# Reading a Binding Surface Through Substitutions: A Nanobody Against a DUF3253 Domain

The target is a DUF3253 domain-containing protein from Pseudomonadota, and the binder is a nanobody. Residues are counted straight along each chain, not by an antibody numbering scheme.

Target sequence: MIDSDPIDRISAAIMDYLAIRPQAADSLEGIHHWWINWAGQEAPLEMTQLALESLAAKGQLQVRLLAGREIWSRAPAKQG

Starting binder sequence: EVQLVESGGGLVQAGGSLRLSCVASGIIIENKMIAWYRQPPGNERDWVATIYRDRTYYADSVKGRFTVSRDNAKNTLYLQMNSLEPEDTATYYCWDNLRDIWGQGTLVTVSS

The two are predicted to dock like this:
Amino acid sequence: MIDSDPIDRISAAIMDYLAIRPQAADSLEGIHHWWINWAGQEAPLEMTQLALESLAAKGQLQVRLLAGREIWSRAPAKQG
Amino acid sequence: EVQLVESGGGLVQAGGSLRLSCVASGIIIENKMIAWYRQPPGNERDWVATIYRDRTYYADSVKGRFTVSRDNAKNTLYLQMNSLEPEDTATYYCWDNLRDIWGQGTLVTVSS
């Protein structure tokens, strides 16, 4: 039933948000607070960091450094 | 000019080991998100492993057999591949997340 890794659930929420808003970009804190509906069960910020790194590691997100902050966004389209 | 150059590919028997190198120039790879992908013949590129800062990430199919690391002094990313299987046959590429830059690839063939 619900036995998924919290990181997997957070990752899915991030990608669902980007499916609706493909141009969205934000910092860890912005994504944590605004892209994810916690429904009263907010995970530690560190779990969102790990989800972002995992998604980017797999090529689904891009991370760039802008004014000293990491900004996360949908990765550019890959070759088909 | 930013370049990633893979090397170390070759023919190896199943059960064997091989170490791939990805030498970067024009960028410093320390603390950057750099990954290994592979493209089996006639198939799409599949993610293999990534290093970012002090963390490493692996596809389920290679966990426990492959290890990604980097040597900052040589500006080089490595992929140590152990317990190789015929299914690991592919062209292996390194990839820079930020710039979306790929190397030219190095062919690995695993024979039974």

Every structure and every binding outcome below is computed, not measured, and any of them could be mistaken.

## Y52I and Y57I

Two CDR2 tyrosines of the binder become isoleucine. Y52 lies against E53 of the target and hydrogen-bonds to its E70; Y57 hydrogen-bonds to target E53 and touches S54 and A57 as well.

Predicted affinity for the double variant goes down, by a wide margin. The model settles on no trustworthy interface, so no new contacts can be described. Isoleucine cannot hydrogen-bond through its side chain, which may be part of the loss, but the two substitutions cannot be separated.

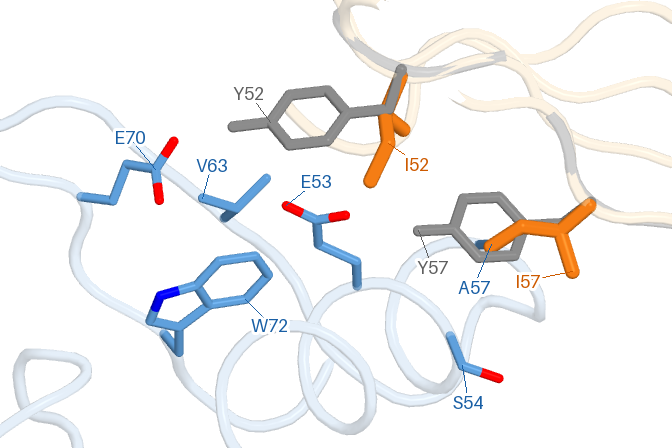
Y52I and Y57I laid onto the earlier design's pose, with old side chains gray, new ones orange and target residues including E53, A57 and E70 blue. The close-ups each come from a single predicted structure, whose polar contacts are dashed; the text counts only contacts that most of the models share.

## R55G and Y57R

Both changes again fall in CDR2. R55 forms a salt bridge with target E53 and rests on L50; Y57 also bonds to E53 and covers S54 and A57.

If R55G and Y57R go ahead, the best design so far is predicted to remain much the better binder of the target. The variant's placement is too uncertain to read. Glycine has no side chain to replace the arginine's contacts, and the new arginine at 57 apparently does not make up for them.

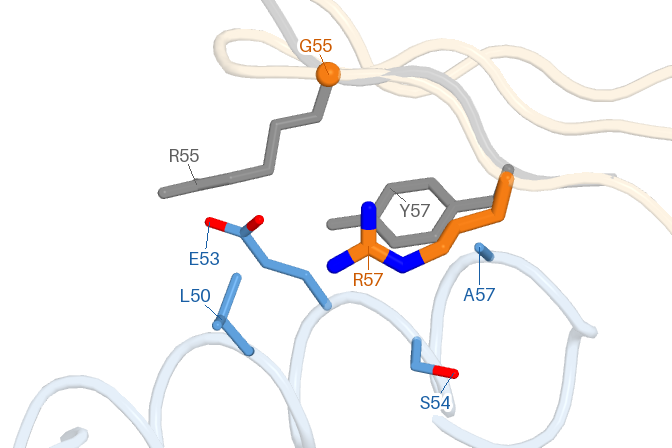
R55G and Y57R laid onto the earlier design's pose, near target residues L50, E53, S54 and A57.

## T50V and Y57L

T50, in CDR2, touches target A57 and hydrogen-bonds to its backbone. It changes to valine while Y57, the partner of target E53, S54 and A57, changes to leucine.

If the binder takes on both, its engagement with the target will likely be badly impaired. No dependable set of contacts emerges. Both new side chains are purely hydrophobic, so neither can renew the hydrogen bond its predecessor made, a plausible though unproven cause.

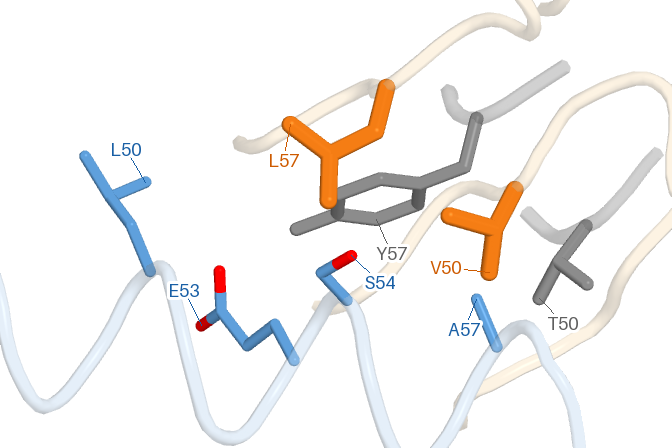
T50V and Y57L beside target residues L50, E53, S54 and A57.

## T50V

Here the valine at position 50 stands alone. The threonine it replaces has a single partner, target A57, held by contact and by a hydrogen bond to the backbone.

Tried T50V; binding to the target drops sharply, per model. The interface cannot be resolved with confidence. Valine is close to threonine in size but lacks the hydroxyl, so the likely inference is that the hydrogen bond to A57 matters.

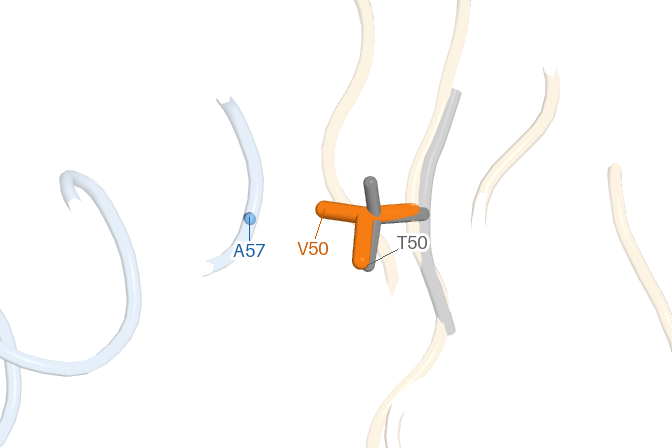
T50V laid onto the earlier design's pose, with target residue A57.

## R55W

CDR2 residue R55, which pairs with target E53 and rests on L50, becomes tryptophan.

R55W against the target: unfavorable, by prediction, though the drop is less severe than a collapse. The new contacts remain unclear. Tryptophan offers a broad surface but no positive charge for E53, and losing that pairing probably costs more than the added surface returns.

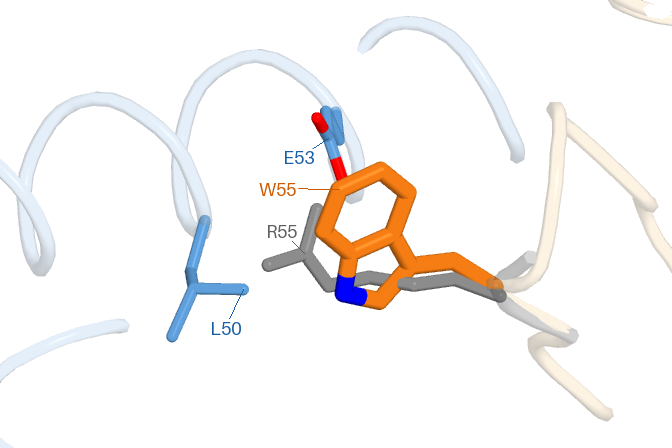
R55W laid onto the earlier design's pose, with target residues L50 and E53.

## Y52L and Y57F

The two CDR2 tyrosines change together once more. Y52, which reaches target E53 and E70, becomes leucine; Y57, which reaches E53, S54 and A57, becomes phenylalanine.

Carrying Y52L and Y57F, the binder is predicted to bind far worse than the best design so far. Its new interface is left undefined. Phenylalanine keeps the ring at 57 but not the hydroxyl, and leucine keeps neither at 52, so lost hydrogen bonds are a reasonable suspicion. The pair does not show which position matters more.

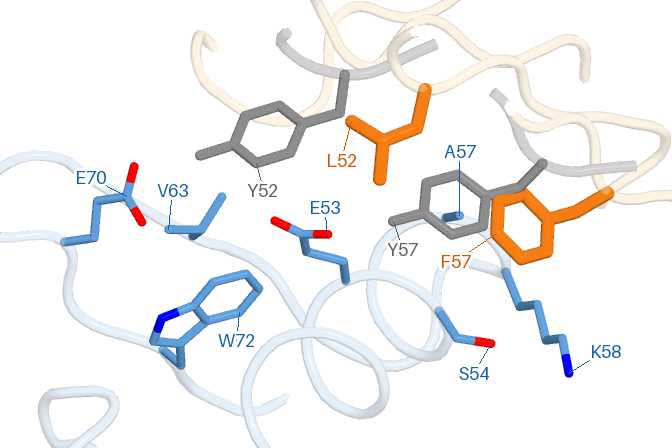
Y52L and Y57F among target residues including E53, A57, E70 and W72.

## Y52W, N97H and L98V

This candidate spans two loops. In CDR2, Y52, the neighbor of target E53 and E70, becomes tryptophan. In CDR3, N97, whose side chain hydrogen-bonds to the backbone of target A56, L61 and V63, becomes histidine, and L98, which bonds to Q62 through its own backbone and lies on R64, becomes valine.

Predicted affinity for the triple variant goes down steeply. The computed structure is not firm enough to show what replaces the old contacts, and nothing here isolates the responsible substitution.

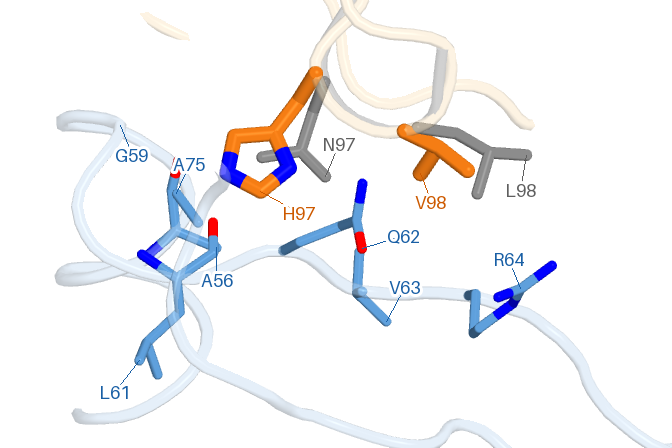
N97H and L98V laid onto the earlier design's pose, with target residues including A56, L61, Q62, V63 and R64.

## T50M

Position 50 returns, now as methionine. The threonine still contacts target A57 and hydrogen-bonds to its backbone.

If T50M goes ahead, the best design so far is expected to stay far ahead as a binder of the target. Once more, no reliable interface appears. Methionine is longer than threonine and has no hydroxyl; the missing hydroxyl is what it shares with valine, which points again to the hydrogen bond.

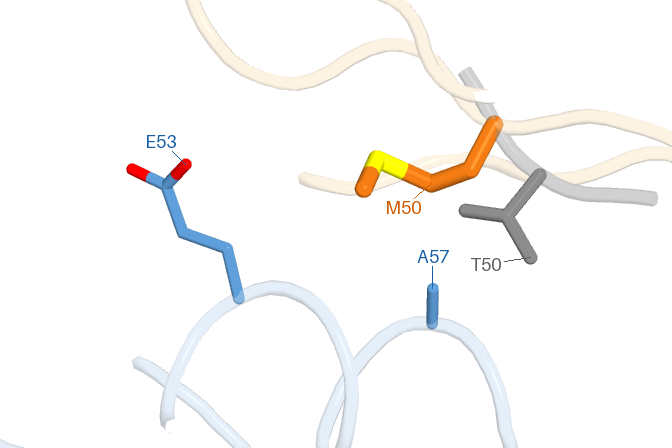
T50M near target residues E53 and A57.

## I34M, T50S and W95H

Three substitutions arrive together. I34, in CDR1, has no lasting contact with the target and becomes methionine. T50 becomes serine, and CDR3 residue W95, which rests against target G59, becomes histidine.

If the binder takes on all three, its engagement with the target will likely be enhanced, and they are carried forward. S50 keeps both the contact with A57 and the hydrogen bond to its backbone, as expected of a residue that retains the hydroxyl. H95 lets go of G59, M34 still touches nothing, and Y52 gains contact with target W72. Which substitution helps remains open.

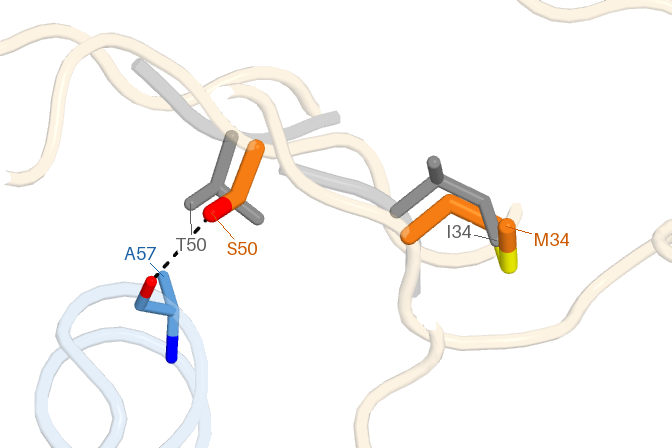
I34M and T50S, with target residue A57.

## Y57K and R99K

Y57, still engaged with target E53, S54 and A57, becomes lysine. R99, a CDR3 residue that only grazes target Q62, also becomes lysine.

Tried Y57K with R99K; binding to the target falls heavily, per model, and the three previous gains stay without them. No new contacts can be trusted. Lysine could offer E53 an opposite charge, but it lacks tyrosine's ring, a possible reason for the loss.

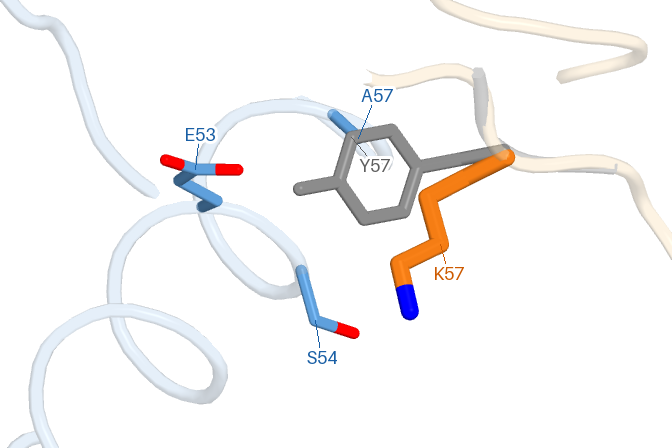
Y57K laid onto the earlier design's pose, near target residues E53, S54 and A57.

## M33F

M33, in CDR1, sits against target A56 and A57. It becomes phenylalanine.

M33F against the target: strongly unfavorable, by prediction. The interface is again unresolved. Phenylalanine is also hydrophobic, so polarity is not the issue; its bulkier, stiffer ring may simply suit this spot less than flexible methionine.

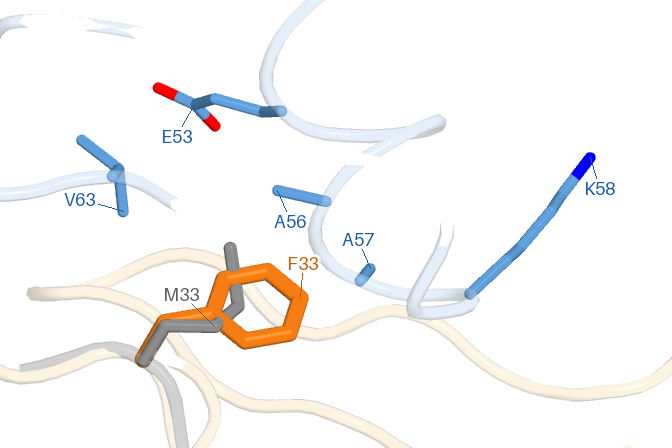
M33F laid onto the earlier design's pose, with target residues including E53, A56, A57 and K58.

## Y52M and L98Y

Y52 now touches target E53, V63, E70 and W72 and hydrogen-bonds to E70; it becomes methionine. L98, bonded to Q62 through its backbone and lying on R64, becomes tyrosine.

Carrying Y52M and L98Y, the binder is predicted to bind better than the best design so far, and both are kept. M52 holds on to E53 and W72 only. Y98 preserves the backbone bond to Q62, touches V63, R64 and L65, and hydrogen-bonds to E70. A tyrosine at 98 may thus compensate for the one lost at 52, though the pair was not split.

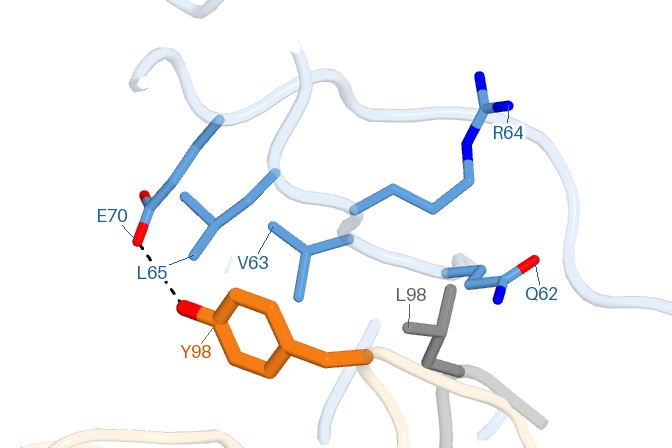
L98Y among target residues Q62, V63, R64, L65 and E70.

## K32I and M52Y

K32, a CDR1 residue without a steady target contact, becomes isoleucine. M52, which touches target E53 and W72, returns to tyrosine.

Predicted affinity for this variant goes up, and both substitutions are carried forward. Y52 regains the hydrogen bond to E70 and touches E53 and V63, while Y98 gives up its own bond to E70 and its contact with V63. I32 shows no steady contact yet. The restored tyrosine may contribute, but the gain belongs to the pair.

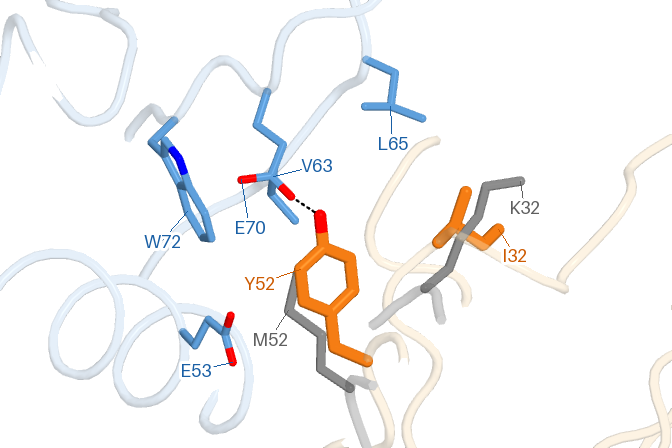
K32I and M52Y near target residues E53, V63, L65, E70 and W72.

## Y98N

Y98, in CDR3, now has its backbone hydrogen bond to target Q62 and lies on R64. It becomes asparagine.

If Y98N goes ahead, the best design so far is predicted to be outperformed as a binder of the target, so asparagine stays. N98 keeps the backbone bond to Q62, and its side chain adds a hydrogen bond to the backbone of L65. The contact with R64 disappears, as does Y52's with V63. A small polar side chain that can bond to exposed backbone is the likely advantage.

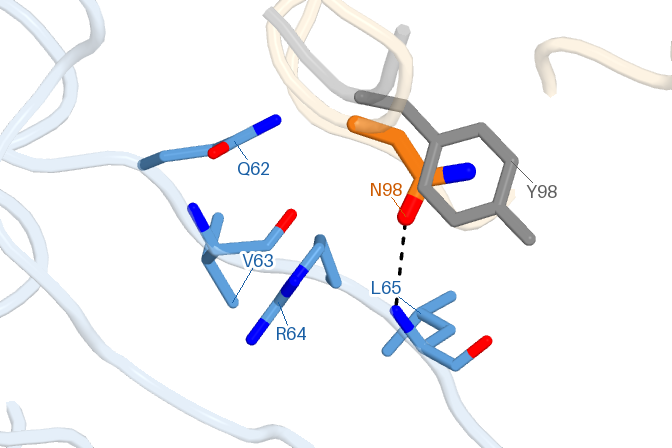
Y98N beside target residues Q62, V63, R64 and L65.

## I32P and M33R

I32 now touches target L65, and M33 still covers A56 and A57. In this CDR1 candidate they become proline and arginine.

If the binder takes on both, its engagement with the target will likely be severely impaired. The modelled binder sits differently: P32 touches nothing, while R33 forms salt bridges with target D5 and D8, touches I7 and hydrogen-bonds to S54. It also lies close to K58, a like charge that may count against it. The new salt bridges evidently do not rescue the prediction.

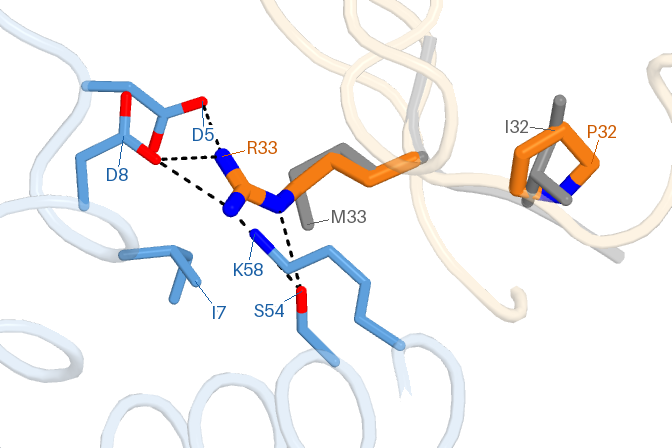
I32P and M33R in the new pose with the old binder laid over it, near target residues D5, I7, D8, S54 and K58.

## Y57E

Y57 still hydrogen-bonds to target E53 and touches S54 and A57. It becomes glutamate, with no other change.

Tried Y57E; binding to the target drops steeply, per model, and tyrosine remains. The new contacts cannot be read. Glutamate places a negative charge where the partner, E53, is also negative, so repulsion is a natural suspect.

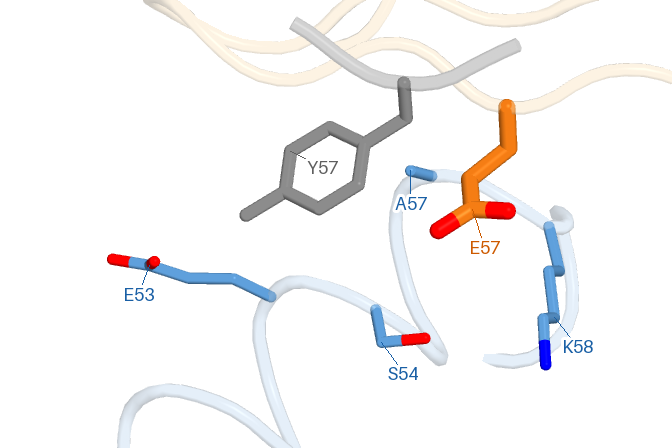
Y57E near target residues E53, S54, A57 and K58.

## The Overall Best

The overall best is the Y98N candidate. Relative to the start it carries K32I, I34M, T50S, W95H and L98N, with Y52 back in place, and it is predicted to bind far better than the starting design.

Final binder sequence: EVQLVESGGGLVQAGGSLRLSCVASGIIIENIMMAWYRQPPGNERDWVASIYRDRTYYADSVKGRFTVSRDNAKNTLYLQMNSLEPEDTATYYCHDNNRDIWGQGTLVTVSS

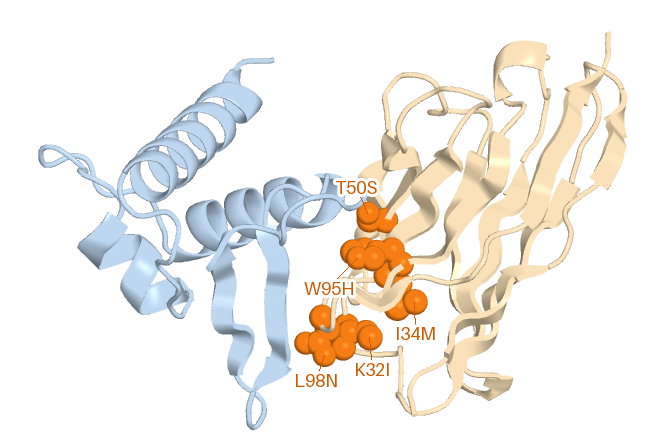
The whole final complex, target pale blue and binder pale orange, with the side chains that differ from the start as orange spheres.

## What This Target Wants From a Binder

The predictions favor a CDR2 that answers the target's acidic residues and the backbone at A57. Position 50 wants a small side chain with a hydroxyl: threonine and serine both keep the bond to A57, while valine and methionine, each tested alone, fall far behind. Position 55 favors arginine, opposite E53; tryptophan alone is worse. Position 57 favors tyrosine. All six replacements accompany large predicted losses, though only glutamate was tested by itself.

Position 52 is less certain. Tyrosine serves the final design by bonding to E70, and methionine appears in one improved pair, but isoleucine, leucine and tryptophan occur only in failing combinations. R53, which forms a salt bridge with E70, and W47, which bonds to the backbone of A57, were never varied and are best left alone.

In CDR1, the predictions favor methionine at 33 against A56 and A57, and advise against phenylalanine there. Arginine also fared badly, but alongside proline at 32. Isoleucine at 32 comes to touch L65, though its own worth was never isolated.

In CDR3, asparagine at 98 is favored over tyrosine, adding a bond to the backbone of L65 while keeping the one to Q62. N97 also bonds to target backbone and deserves caution, since its only replacement came in a failing trio. The tryptophan at 95 seems dispensable, at least in the company of I34M and T50S.

What to avoid, on these predictions, is trading hydroxyls for purely hydrophobic side chains at 50, placing a negative charge at 57 beside E53, and giving up the positive charge at 55.